# Fitting a minibinder to a molybdenum cofactor biosynthesis protein

The target, a molybdenum cofactor biosynthesis protein from Actinomycetota: MRACVLTVSDGVFHGVREDGSGDLLAERATAAGFEVVDRAVVPDEVGAIMAHVVTWADTPDAPELVLVTGGTGFAPRDVTPEALAPVYDRRTPGIDEAMRAFSMRAKPHGMLSRGVSGIRGRTLILSFPGSPKACDELFGVVEPVLDHALKLLRSDPTEHL

The 89-residue starting binder: GKFVKLLKRLIRKLIKIIRRFFKIVEDDKVPKEKKLKVIDRIELRILIIQKQLEEAKDEGFDDEEIEEFEKIKEEFKEKAKRLKRKVLS

Modelled complex:
Amino acid sequence: MRACVLTVSDGVFHGVREDGSGDLLAERATAAGFEVVDRAVVPDEVGAIMAHVVTWADTPDAPELVLVTGGTGFAPRDVTPEALAPVYDRRTPGIDEAMRAFSMRAKPHGMLSRGVSGIRGRTLILSFPGSPKACDELFGVVEPVLDHALKLLRSDPTEHL
Amino acid sequence: GKFVKLLKRLIRKLIKIIRRFFKIVEDDKVPKEKKLKVIDRIELRILIIQKQLEEAKDEGFDDEEIEEFEKIKEEFKEKAKRLKRKVLS
Repeated sequence: MRACVLTVSDGVFHGVREDGSGDLLAERATAAGFEVVDRAVVPDEVGAIMAHVVTWADTPDAPELVLVTGGTGFAPRDVTPEALAPVYDRRTPGIDEAMRAFSMRAKPHGMLSRGVSGIRGRTLILSFPGSPKACDELFGVVEPVLDHALKLLRSDPTEHL
Repeated sequence: GKFVKLLKRLIRKLIKIIRRFFKIVEDDKVPKEKKLKVIDRIELRILIIQKQLEEAKDEGFDDEEIEEFEKIKEEFKEKAKRLKRKVLS
């Protein structure tokens, strides 16, 4: 199965800091058995985020998984939920709830995450906060269900009884 | 600078993809259900171009290429609307 990683960060895009979160998600996806076939860095801009995600999801060889980090909080430039929501065919609110619940166990500030994950075509798109620590922990939350979820997403509906 | 170059590159790619998608919608051999799905993909990409042009304006970019992209976007909107009506008729 194949994955792409999108880092949404003004600081990384302009070279102010390294892409710790994107690197971590790529490493975790590889350890989980995915081939990371592409990565990109964009600033916190709705159009740039949407353009990358739909370009990946709408090709014949679309990845099964897209991991997006950054832009999920309350800062004025945090726009990833607004960029991602319009591209989904279906939302995956249970995944977002599990991530938020995990974060809230450590701190109530976890309720301030506005991340939204979803499905476009045959691609699962997961939205993560911008810190490497949050990415590591939250990938661990979703990892146990990824293989099953992606098998379900790619099953032929006519194969069900 | 760097962001304007990214924006223009992304818009040029979206324009090329939309033109290919229009050819699919105009192909009489393509089933109606697939044509409607392709039109949805066109409409989303027109919205993406619109967002990117708004972002360019917010950054103070208003050159001739940006203005040309605005014109192309409006032409695509009108064409998509016309083709959608034809497919649904």

The site centers on the target helix from V46 to D58, flanked by F13 and E45 at one end and R120 at the other. The binder meets it with helices 1 and 2. Each mutant is compared with the parent, the best design so far. No experiments back these structures or outcomes; all are computed predictions.

## The F13 patch and the central helix

Q: Binder L6 rests on target F13, and binder I48 on target M50, A51 and V54. With L6F and I48L, how does the mutant compare with its parent?

A: It is predicted to bind far worse, with no reliable pose. Both positions stay hydrophobic, so shape may matter, though either mutation could be responsible.

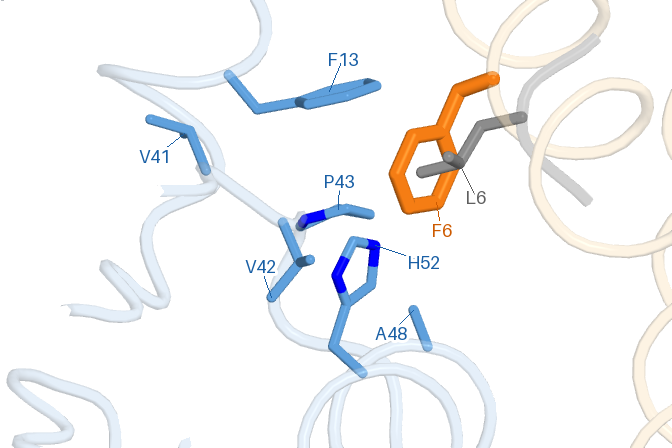
L6F near target F13, V42 and P43, with the old side chain gray, the new orange and target residues blue. Only one of the repeated predictions is pictured each time, with dashes for its possible hydrogen bonds; some don't hold up in repeat predictions, and the text doesn't count them.

Q: Binder L14 grazes target A51, and binder E59 lies near like-charged target E45. Are L14K and E59D harmful or helpful?

A: Harmful, the prediction says. K14 packs on A51 and D59 makes no lasting contact, while binder L10 loses target A48. That lost packing may outweigh any relief from repulsion.

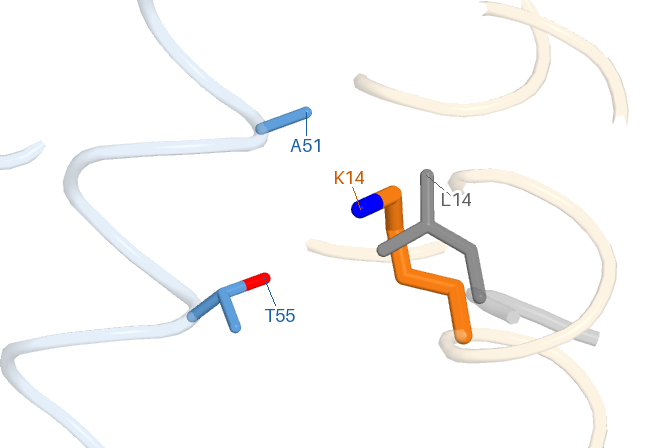
L14K beside target A51 and T55.

Q: Binder K2 and L6 both touch target F13, and K2 hydrogen-bonds to its backbone. Would you expect K2G with L6K to loosen the hold?

A: Yes, the predicted hold is far looser, with no dependable pose. Removing one side chain and charging the other plausibly strips F13 of its partners.

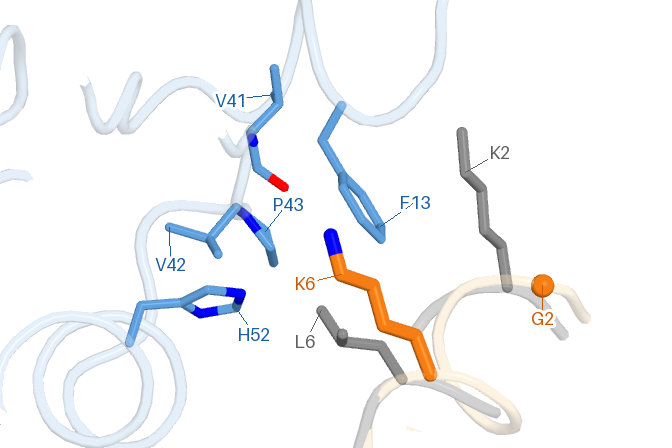
L6K and K2G laid onto the parent's pose, near target F13, V42 and P43.

## Around target E45, V46 and G47

Q: Binder E55 packs against target E45 despite their shared charge, and hydrogen-bonds to the backbone of target V46 and G47. Could E55M cost some grip?

A: Yes, the computed grip loosens greatly, and the pose becomes uncertain. Glutamate probably caps the start of the target helix, accepting hydrogen bonds from exposed backbone NH groups, which methionine does poorly.

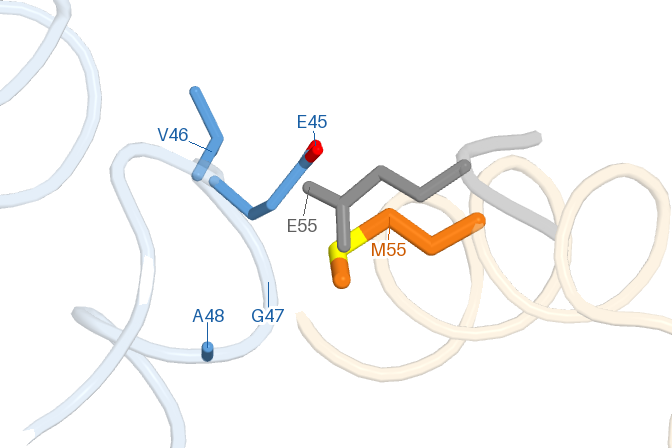
E55M beside target E45, V46 and G47.

Q: Binder K2 holds target F13, and binder E55 the V46–G47 backbone. Plainly, do K2V and E55Y help or harm?

A: They harm predicted binding badly, leaving no convincing pose. Valine has no side-chain donor and tyrosine no carboxylate, so both anchors may be lost.

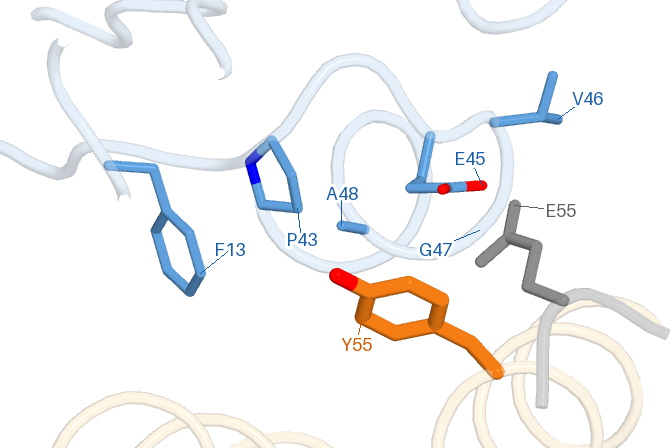
E55Y with target F13, E45, V46 and G47.

Q: Binder L10 covers target A48, A51 and H52, near binder E55's backbone bonds. Can I order L10I with E55D without worrying?

A: No, binding is predicted to drop. I10 misses A48, and D55 bonds to target G47 but not V46. Aspartate seems to have suitable chemistry but too little reach.

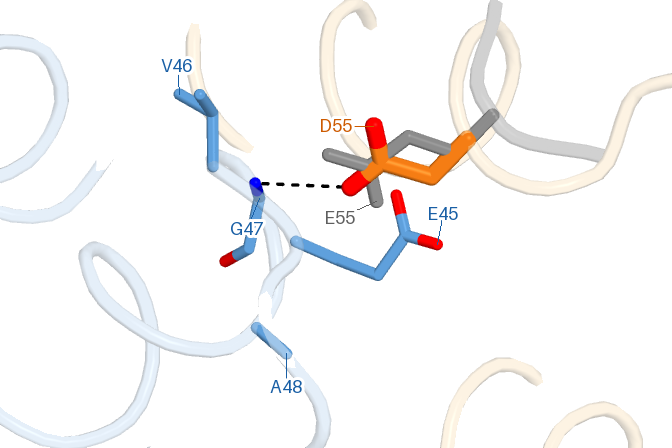
E55D next to target E45, V46 and G47.

Q: Binder L44 lies on target V54 and V87, and binder E55 caps the target helix. Does a mutant with L44N and E55Y bind better or worse than the parent?

A: Far worse by prediction, with no settled pose. Losing the cap could explain this alone, so we learn little about N44.

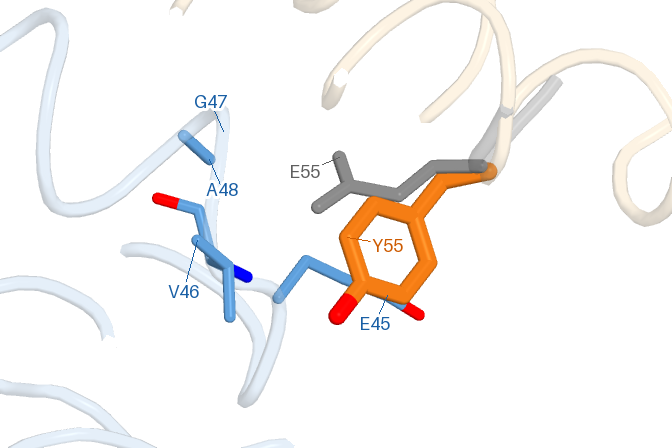
E55Y laid onto the parent's pose, by target E45, V46 and G47.

## The central helix and its flanks

Q: Binder L14 skims target A51, while binder L44 touches target V54 and V87. Are L14E and L44R harmful or helpful?

A: Very harmful in the model, which finds no firm pose. Arginine may be repelled by nearby target R120, though E14 could contribute.

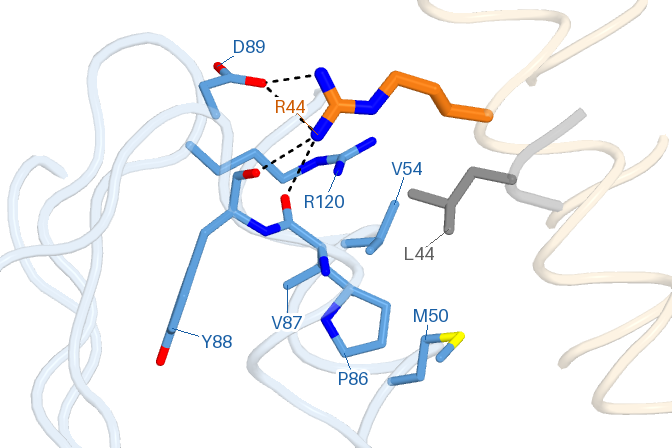
L44R among target V54, V87, D89 and R120.

Q: Binder I48 sits on target M50, A51 and V54, and binder K51 on target V46. Should I48V with K51L loosen the hold?

A: Yes, a much looser hold is predicted, without a trustworthy pose. Valine may underfill the central patch, but K51L's share is unknown.

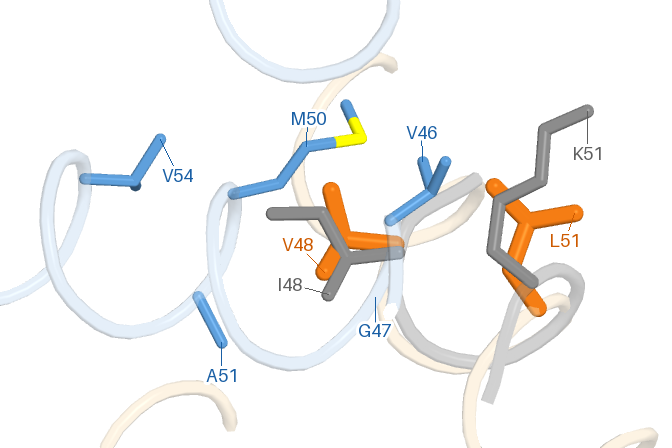
I48V and K51L facing target V46, M50, A51 and V54.

Q: Binder K2 lies along target F13 and bonds to its backbone. Could K2W cost some grip?

A: Yes, much of the predicted grip goes, and no clear pose remains. This lone mutation suggests that a large ring cannot replace lysine's flexible reach and charged tip.

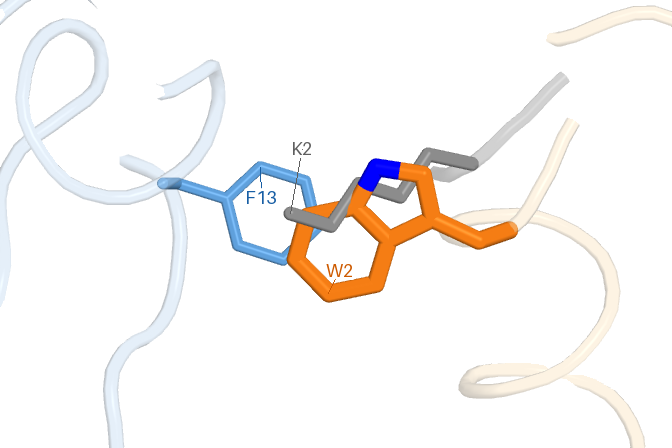
K2W beside target F13.

Q: Binder K2 contacts target F13, and binder I48 the M50–V54 patch. Do K2L and I48L help or harm?

A: They do heavy harm to computed binding, and the pose is unresolved. Leucine cannot offer lysine's side-chain hydrogen bond, which may be explanation enough.

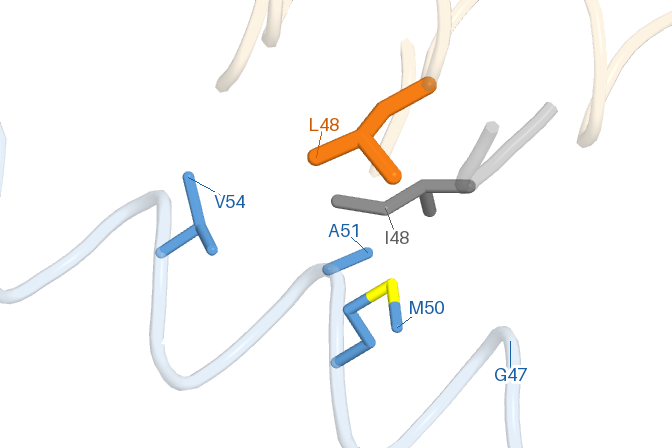
I48L over target M50, A51 and V54.

Q: Binder I48 fills that target patch, and binder E55 bonds to target V46 and G47. Is I48T with E55D safe to order?

A: No, predicted binding falls steeply, with no reliable pose. The earlier D55 mutant kept its pose, so polar threonine on a hydrophobic surface probably adds damage.

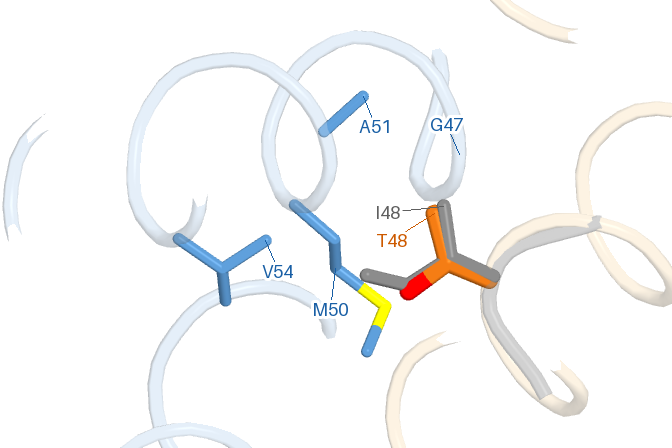
I48T laid onto the parent's pose, over target M50, A51 and V54.

## From end to end of the target helix

Q: Binder L44 packs on target V54 and V87, and binder Q52 on target G47. With L44D and Q52V, how does the mutant measure up to its parent?

A: It is predicted to bind better, and becomes the parent. D44 only brushes target R120, and V52 still covers G47. Binder L6 gains target V42, and binder L14 and I17 gain target T55, though binder R41 stops packing on target D58. Acid near R120 and compact valine against glycine may both help; their effects are not separated.

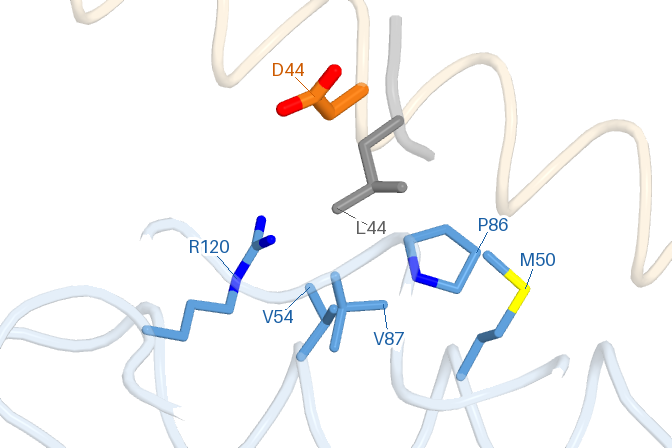
L44D near target V54, V87 and R120.

Q: Binder K13 and I17 both rest on target T55, with I17 also reaching target D58. Are K13S and I17N harmful or helpful?

A: Harmful, by prediction. Both replacements hardly reach T55, and binder L14 loses it too. Binder R41 gains a salt bridge to D58 and binder R45 gains target V54, apparently too little compensation.

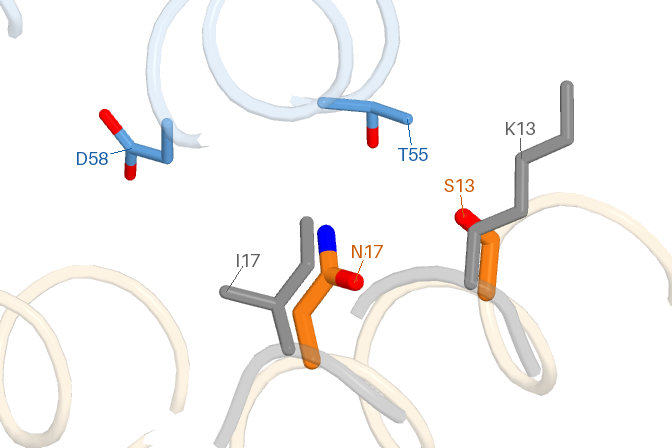
I17N and K13S beside target T55 and D58.

Q: Binder F3 touches target F13, P43 and E45, and binder I48 target M50, A51 and V54. Would F3E with I48T loosen the hold?

A: Yes, the modelled hold is far looser. E3 keeps F13 and hydrogen-bonds to target H14 but leaves P43 and E45, while T48 loses V54. New contacts, including binder K37's salt bridge to target E159, seem not to replace the lost packing.

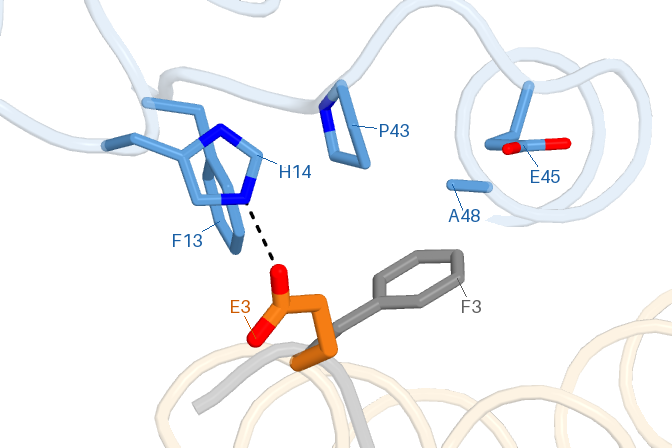
F3E among target F13, H14, P43 and E45.

Q: Binder R45 forms a salt bridge with target D58 but sits near like-charged target R120. Could R45H cost some grip?

A: No, the predicted grip tightens greatly, making this the new parent. H45 hydrogen-bonds to D58 and packs on it and target V54. Binder R41 takes over the salt bridge, binder F21 replaces I17 against D58, and binder K51 gains target M50. Histidine, mostly neutral, probably satisfies D58 without repelling R120.

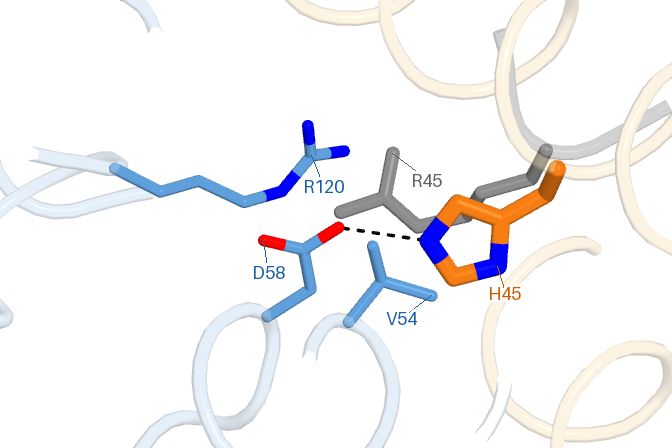
R45H with target V54, D58 and R120.

## The target's C-terminal tail

Q: Binder P31, in a loop, has no stable contact, and binder K34 grazes target H160 and L161. Do P31S and K34L help or harm?

A: Neither, really; predicted binding is about level, so the parent stays. S31 hydrogen-bonds to target E159, L34 packs on it, and binder F21 and V38 gain target L161. The contacts don't explain the lack of gain, though the tail may be flexible.

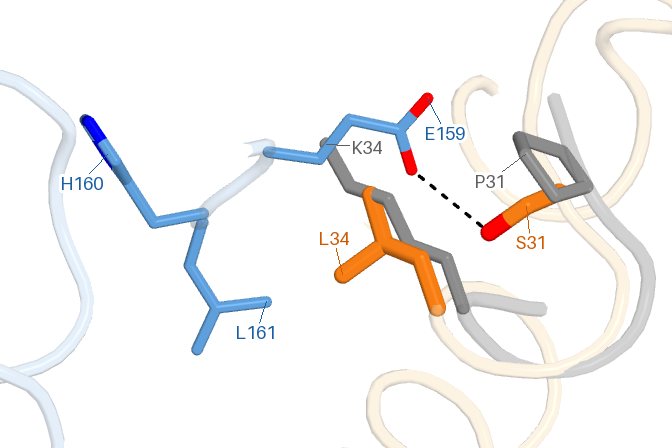
K34L and P31S near target E159, H160 and L161.

## What this target wants

The best design carries L44D, Q52V and R45H: GKFVKLLKRLIRKLIKIIRRFFKIVEDDKVPKEKKLKVIDRIEDHILIIQKVLEEAKDEGFDDEEIEEFEKIKEEFKEKAKRLKRKVLS

Its predicted binding is far better than the starting binder's, and its interface is modelled with confidence.

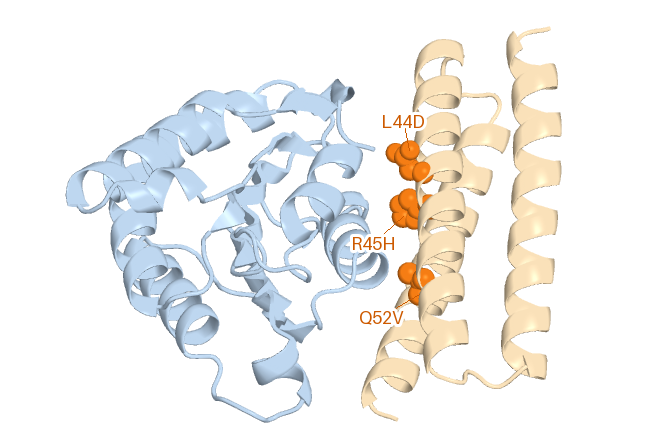
The final complex, target pale blue and binder pale orange, with changed side chains as orange spheres.

The predictions favor keeping two polar anchors, each tested alone: binder K2 at target F13, and binder E55 at the V46–G47 backbone. They also favor hydrophobic packing from binder F3 and L6 around target F13, L10 and I48 on the central helix, and V52 on target G47, with binder K13, L14 and I17 covering target T55. That evidence is less direct, because these mutations came in pairs.

Near target D58 and R120, the predictions favor histidine at binder position 45 and aspartate at 44, which forms a salt bridge with R120 in the final model. They argue against extra positive charge there, hydrophobic replacements for the anchors, and smaller or polar residues at binder position 48. The extra contacts tried on the target's tail bring no predicted gain.